Editing a nanobody against an SCP2 domain-containing protein

The target, a eukaryotic SCP2 domain-containing protein or one domain of it: MTLKNDAFPSSAAFDLISDSLSSSDAERKEAIQKGKAVLGFTLKNKEGKEDSWYIDLKDTGKVSKDVPKKVDVTLSLSDDDFGKLVSGKANAQKLFMSGKLKVKGAVTKATAVEPIFKKVQSKAKL

The starting nanobody: EVQLVESGGGVVQPGGSLRLSCAASGFTLAFSINYWYRQAAGIERELIASIYHDGTTEYVDSVKGRFTISRDNSENTMYLQMNSLRAEDTGLYYCASFVFGGAGSSSLFSLYWGQGTLVTVSS

Computed backbone of the complex, before any changes:
């Protein structure tokens, strides 16, 4: 619960991601090997406030709210849309084409996001 | 099946021009972010030009004013017009596409690459 911000209900997903990454050294090492990127997420809530989370899949294999020295790619979207995206209930192409999902930086490194979200999706169904 | 197929590479003298083509199949270029990369011998692959879904383009400084990326949505093909070629432009040129969404199965984002087309600038 240390990563969730109550003003951003979908940010609970970051605690699930952190738990998944810390479940074993093998899981953490695999995530770094496949990801090779530092991912940023900036969420906007219904009140117009923003907050950010970071997933280091390059060195540490950890989720943090501390701003890294370098972020390879940042995904920006509403808290509601993030919840749908993480749970597999959103159409990423529609979000991108409508401007609801913005991807900045080394955009091609955003492919590292999907395996991480799938771990949350599997855990949430239990 | 997704494919990106480059063509138009060849040997050209300094100051010359070439037009590279990249034909896409299995997805729509207009709904993706599309790129040209190049790789000189002994150097990592370098992004040189980008074209976004809305038609916005970006270039690295070394090619600005000389190279133009474009897209023909009706042919699902993108291009790189290369003018005022220099010896340092020699390399293997790749197109790439960052595609949002997998069809319902497993992919949220996908990155596809072509096989490359060789450009040689020499006297």
């Amino acid at each position: 619960m240390t990563l969730k911000n109550d003003a951003f209900p979908s940010s609970a997903a970051f605690d699930l991601i952190s738990d998944s990454l810390s479940s074993s050294d093998a899981e953490r090492k695999e995530a770094i090997q496949k990801g090779k990127a530092v991912l940023g997420f900036t969420l906007k809530n219904k009140e117009g406030k923003e907050d950010s989370w970071y997933i280091d899949l390059k060195d540490t294999g950890k989720v943090s709210k501390d701003v890294p020295k370098k972020v390879d790619v940042t995904l920006s979207l509403s808290d509601d849309d993030f919840g749908k995206l993480v749970s597999g209930k959103a159409n990423a192409q529609k979000l991108f084409m409508s401007g609801k999902l913005k991807v900045k930086g080394a955009v091609t490194k955003a492919t590292a996001v999907e395996p991480i979200f799938k771990k949350v999706q599997s855990k949430a169904k239990l | 099946e997704v494919q990106l197929v480059e063509s138009g590479g060849g040997v050209v003298q300094p100051g010359g021009s070439l037009r590279l083509s990249c034909a896409a199949s299995g997805f729509t270029l207009a709904f993706s972010i599309n790129y040209w990369y190049r790789q000189a011998a002994g150097i990592e692959r370098e992004l040189i030009a980008s074209i976004y879904h809305d038609g916005t383009t970006e270039y690295v400084d070394s090619v600005k004013g000389r190279f133009t990326i474009s897209r023909d949505n009706s042919e699902n093909t993108m291009y790189l017009q290369m003018n005022s070629l220099r010896a340092e432009d020699t390399g293997l040129y790749y197109c790439a596409s960052f595609v949002f969404g997998g069809a319902g199965s497993s992919s949220l984002f996908s990155l596809y690459w072509g096989q490359g087309t060789l450009v040689t600038v020499s006297s």

The site is a largely helical, hydrophobic surface. The binder's CDR3 rests F98 on target V107, T108, A110 and T111, and F100 on target A92, Q93, F96, L101 and V103, with binder L108, F109 and L111 extending the footprint. From CDR1 and CDR2, F31, I33 and H53 together cover target Q93, F96 and M97, while binder Y35 meets target T108.

All structures and binding effects described here are computed predictions, and none is measured in a laboratory. Numbering runs sequentially along each chain, following no antibody scheme. Every edit is to the binder, and each variant is built from and compared with the best design so far, the incumbent.

1. Q: What happens when two CDR3 rings become aliphatic, in F98->V + F100->L? A: Predicted binding is far weaker, and the starting design stays. F98 covers the target's V107 to T111 stretch and F100 the patch around target F96, but the variant cannot be placed reliably. Both replacements are hydrophobic, which suggests that size or shape matters, although the pair cannot separate the two effects.

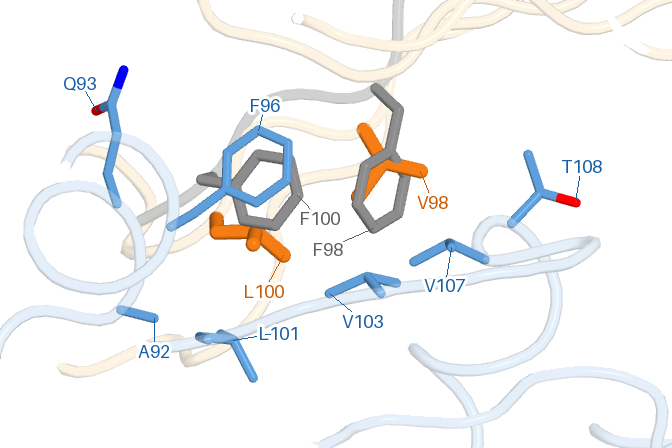
F98->V + F100->L near target Q93, F96, V107 and T108, with old side chains gray, new ones orange and target residues blue. Each close-up shows one of several predicted models, with close polar atoms joined by dashes; the text follows the consensus of the predictions, so the two can differ.

2. Q: How does I33->N + G101->A, spanning CDR1 and CDR3, fare? A: It is a much poorer predicted binder and is dropped. In the incumbent, I33 lies against target F96 and G101 only grazes target A92. The variant has no dependable pose. A polar amide may suit the aromatic surface badly, or alanine may restrict a loop that needs glycine's freedom.

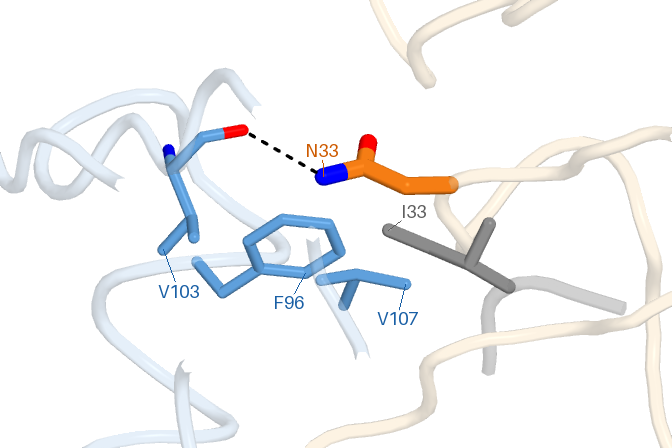
I33->N beside target F96, V103 and V107.

3. Q: What does F100->L do alone? A: It is predicted to be severely damaging, so F100 stays. The phenylalanine touches target A92, Q93, F96, L101 and V103, and its backbone hydrogen-bonds to Q93. Leucine here is enough to leave the binding mode uncertain, probably because a smaller, branched side chain cannot cover what the flat ring does.

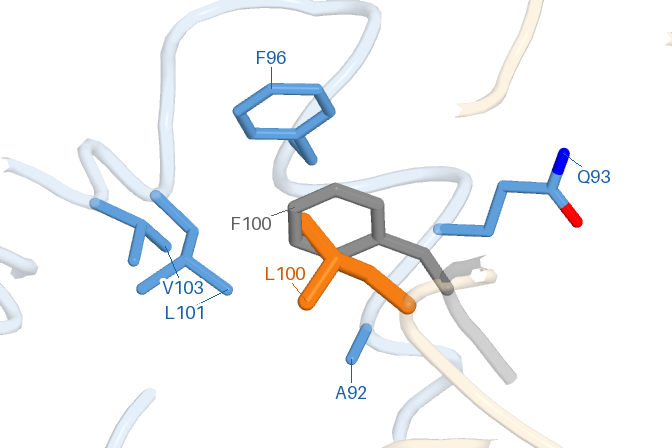
F100->L among target A92, Q93, F96, L101 and V103.

4. Q: What follows from A30->V + S106->T, which adds a branched side chain to both CDR1 and CDR3? A: The modelled interface deteriorates, and neither edit is kept. A30 brushes target M97, whereas valine finds no consistent partner. S106 lightly touches target E114 and K118, and threonine retains only E114. Such faint contacts do not readily explain the decline.

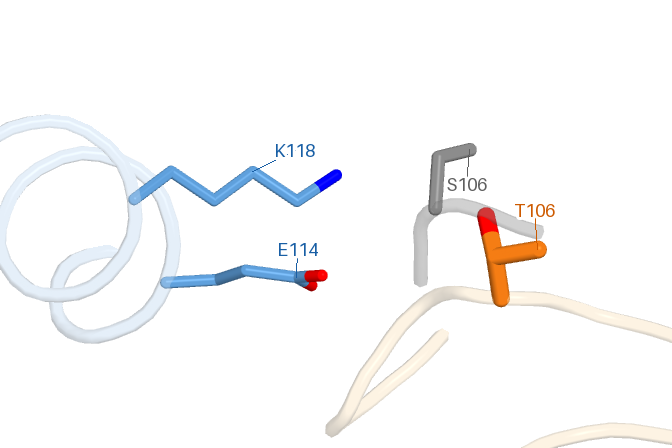
S106->T near target E114 and K118.

5. Q: And a larger side chain in CDR3, with S105->Y? A: Predicted binding is stronger, and this variant becomes the incumbent. Serine has no lasting contact, while tyrosine hydrogen-bonds to the backbone of A90 in a target loop. Binder G101 also gains backbone-to-backbone hydrogen bonds with target A92 and Q93. Tyrosine's longer reach may help settle the neighbouring stretch of CDR3 against the target.

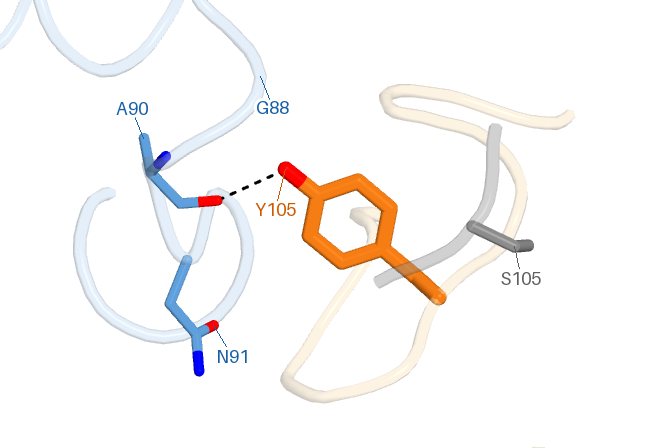
S105->Y near target G88, A90 and N91, with the old binder laid onto the new pose.

6. Q: What comes of F98->L + S110->P, toward the two ends of CDR3? A: The modelled interface deteriorates sharply, and the incumbent stands. F98 sits on target V107, T108, A110 and T111, and S110 just reaches target T111, but the variant yields no trustworthy pose. Leucine may cover too little, and proline may distort the backbone between binder F109 and L111.

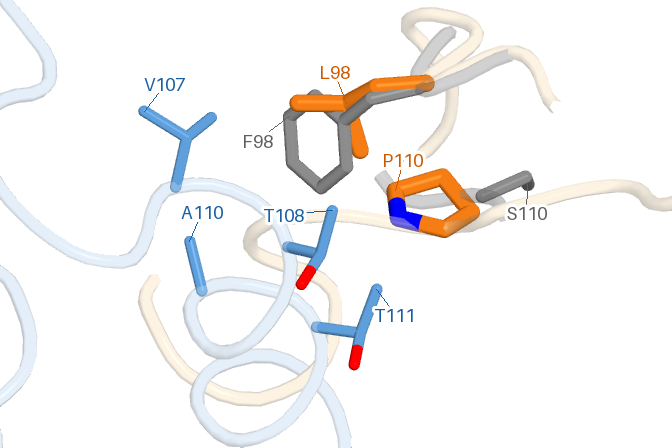
F98->L + S110->P near target V107, T108, A110 and T111, with the variant laid onto the earlier design's pose.

7. Q: What is the effect of F98->V by itself? A: Predicted binding is much weaker, so F98 is retained. Without the ring on the target's V107 to T111 stretch, no convincing complex emerges. Valine is probably too short to span that helical surface. Each edit in variant 1 has now been predicted to do harm alone.

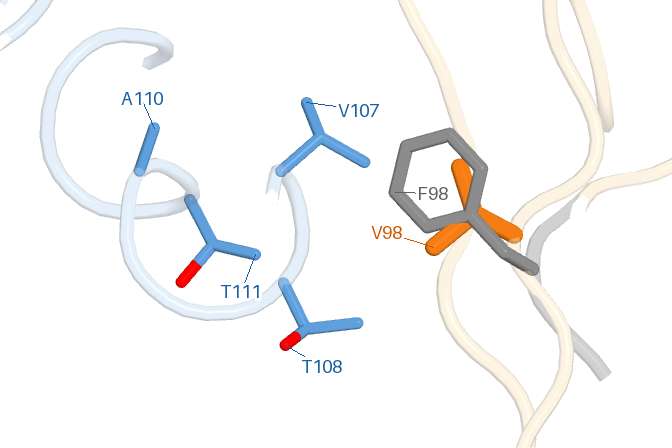
F98->V against target V107, T108, A110 and T111.

8. Q: Suppose two CDR3 glycines gain side chains, in G102->S + G104->K? A: The result is a better predicted binder, and both edits carry forward. Where G102 only skims target N91 and Q93, serine makes a backbone hydrogen bond to N91 and rests against Q93. Position 104, previously without a steady partner, now lies against target K89. Binder Y105 also gains packing with target G88 and K89 and a backbone-to-backbone bond with G88. Since both lysines are positive, their contact presumably relies on their hydrocarbon stems. Neither edit can be credited alone.

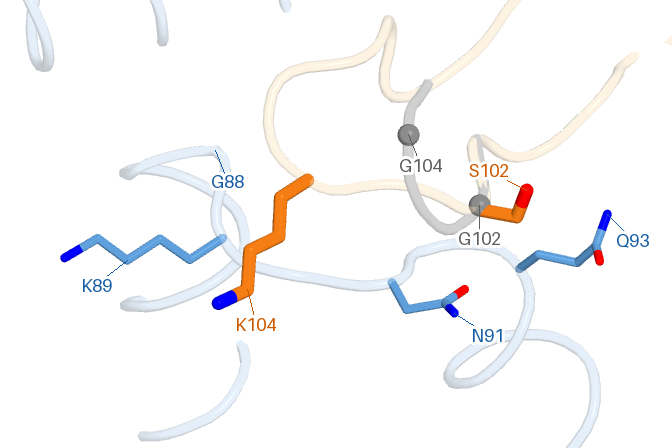
G102->S + G104->K beside target G88, K89, N91 and Q93.

9. Q: How does CDR3 take F98->L + K104->P? A: The pair is predicted to be very damaging and is discarded. Leucine merely grazes target V107 and T111, giving up T108 and A110. Proline trades lysine's packing on target K89 for glancing contact with G88, K89 and A90, and binder Y105 loses K89 too. A new contact between binder Y35 and target V107 evidently does not offset the loosening of both patches.

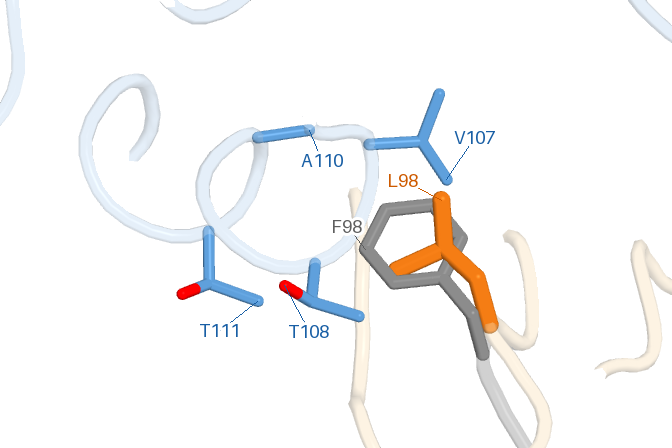
F98->L against target V107, T108, A110 and T111.

10. Q: What about more hydrophobic bulk in CDR3, through G101->I + S107->F? A: Predicted binding is far weaker, leaving the incumbent in place. G101 bonds through its backbone to target A92 and Q93, and S107 sits at the edge of target E114. The variant's placement is unresolved. Isoleucine could obstruct the close approach of the backbones, and phenylalanine could be a poor neighbour for a charged glutamate.

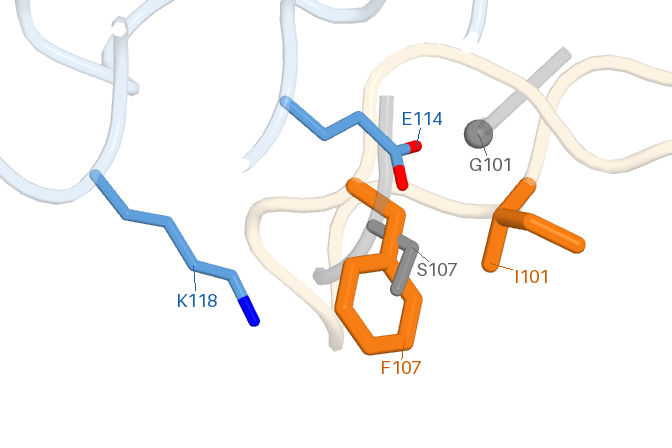
G101->I + S107->F, with target E114 and K118 drawn.

11. Q: Where does F31->L + F100->H, in CDR1 and CDR3, lead? A: To a much poorer predicted binder, which is set aside. The pose shifts: position 31 leaves target Q93 and M97 for a faint touch on F96, and histidine lies on target K94 and M97, away from F100's patch. Binder I33 gains target V103, and binder Y35 gains target V107 and a hydrogen bond to the backbone of target G105. However, binder Y35 and F98 both lose target T108, and binder H53 loses M97. Histidine may be too polar for the old seat, though the leucine could contribute.

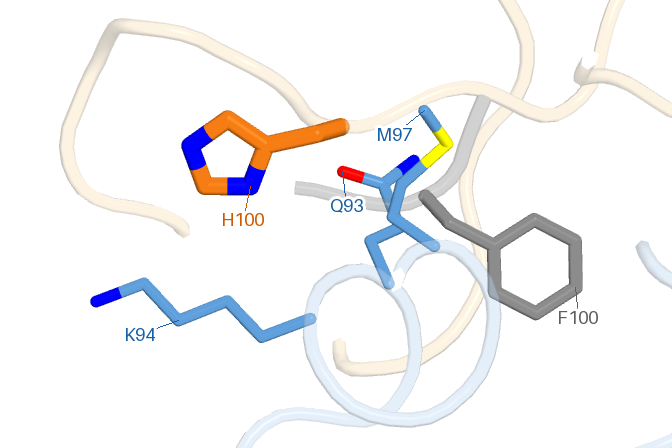
F100->H near target Q93, K94 and M97, with the old binder laid onto the new pose.

12. Q: What results from editing two CDR3 aromatics, with F98->G + Y105->F? A: The modelled interface deteriorates greatly, and both edits are rejected. Glycine removes the side chain covering target V107, T108, A110 and T111, while the residue beside target G88 and K89 loses only its hydroxyl. No reliable pose remains. Variant 7 makes position 98 the likelier cause, leaving the hydroxyl's value unsettled.

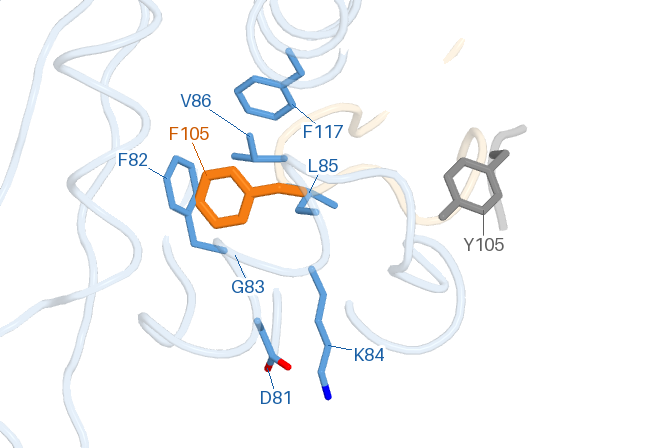
Y105->F with target D81 through V86 and F117, the variant laid onto the earlier design's pose.

13. Q: How do different rings in CDR2 and CDR3, H53->W + F100->H, compare? A: Predicted binding is much weaker, and the incumbent is unchanged. H53 touches target F96 and M97, and F100 shares F96, but the variant has no well-defined position. Tryptophan might crowd this shared surface. Histidine at 100 also appears in variant 11, so its polarity is suspect, though neither variant isolates it.

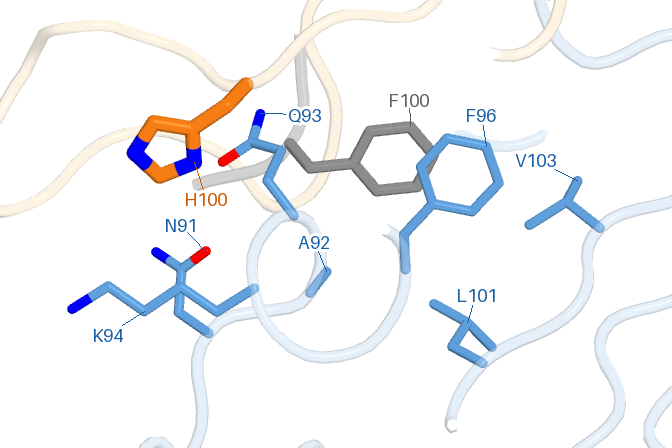
F100->H among target residues including A92, Q93, F96, L101 and V103.

14. Q: What do positive charges in CDR2 and CDR3, Y52->R + S107->K, bring? A: The modelled interface improves, giving a new incumbent. Y52 has no regular contact, whereas arginine hydrogen-bonds to the backbone of V103 in a target strand. Lysine turns serine's slight contact with target E114 into packing. Long side chains plausibly bridge these gaps, and opposite charges may favor the lysine, but the gain belongs to the pair.

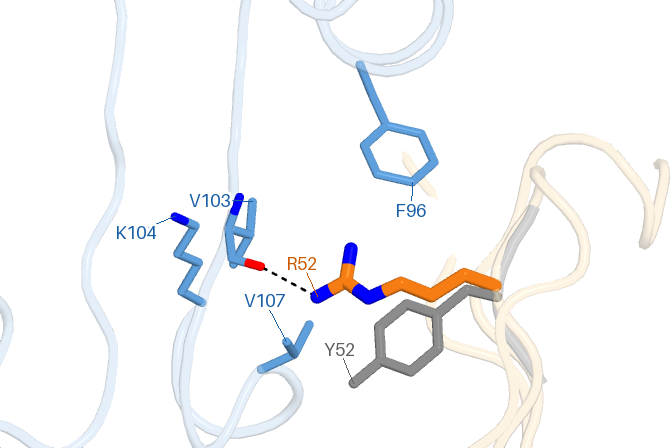
Y52->R near target F96, V103, K104 and V107.

15. Q: What if a CDR3 ring becomes a flexible chain, in F109->M? A: This is a poorer predicted binder, so F109 remains. Methionine keeps target A110, T111 and V113 but loses L75 and L101. The ring's breadth seems necessary to touch the helix and both leucines at once. The penalty is milder than for the single edits at 98 and 100.

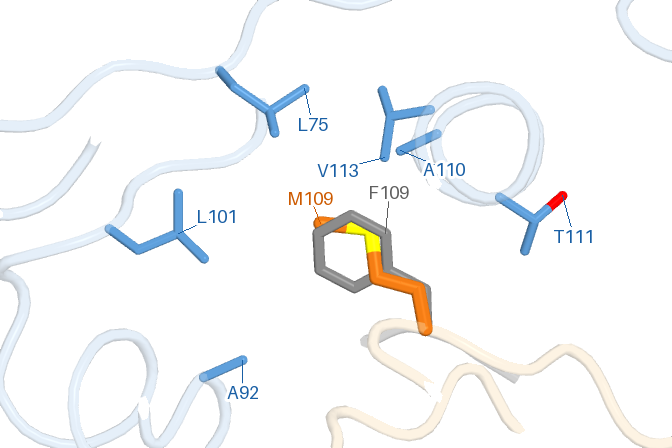
F109->M among target L75, A92, L101, A110, T111 and V113.

16. Q: How do tyrosines in CDR1 and CDR2, F31->Y + H53->Y, perform? A: They are predicted to be strongly damaging and are not adopted. Both keep their partners, target Q93 and M97 for position 31 and target F96 and M97 for 53. Elsewhere, binder F98 loses target A110, and binder L108 loses its packing with target E114. The larger side chains may subtly disturb how CDR3 sits, but the contacts hardly explain so large an effect.

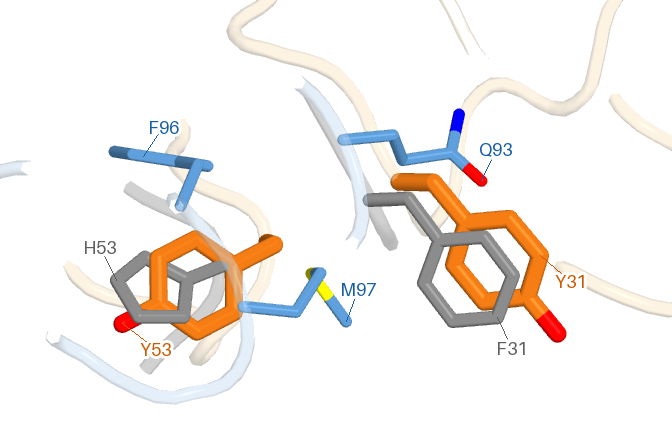
F31->Y + H53->Y beside target Q93, F96 and M97.

The best design is variant 14, a far better predicted binder than the start, with a confidently modelled interface. It carries Y52->R + G102->S + G104->K + S105->Y + S107->K.

Its sequence: EVQLVESGGGVVQPGGSLRLSCAASGFTLAFSINYWYRQAAGIERELIASIRHDGTTEYVDSVKGRFTISRDNSENTMYLQMNSLRAEDTGLYYCASFVFGSAKYSKLFSLYWGQGTLVTVSS

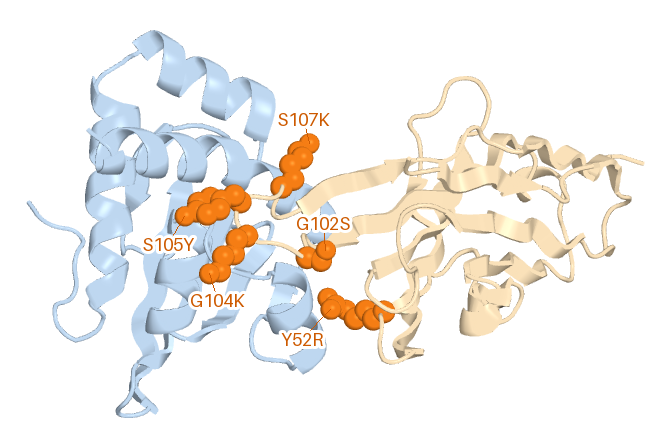
The final complex, with the target pale blue, the binder pale orange and side chains that differ from the start as orange spheres.

What does this target want from a binder? The predictions favor phenylalanine at binder positions 98, 100 and 109, facing respectively the target's V107 to T111 stretch, the patch around F96, and the surface reaching L75 and L101. Binder F31, I33, Y35, H53, L108 and L111 complete the packing, although none is tested alone.

Around that core, the predictions favor new contacts from positions that begin with little or none. Binder S102, K104 and Y105 engage the target's G88 to N91 loop, R52 reaches the backbone of target V103, and K107 meets target E114, while glycine at 101 lies backbone to backbone with target A92 and Q93. Of the retained edits, only S105->Y is shown to be advantageous by itself in the models.

The predictions disfavor replacing the core rings with smaller or more flexible side chains, even hydrophobic ones. With less certainty, because the evidence comes from paired edits, they also argue against polar residues at 33 and 100, side chains at 101, proline at 104 or 110, added branching at 30 and 106, and larger aromatics at 31 and 53.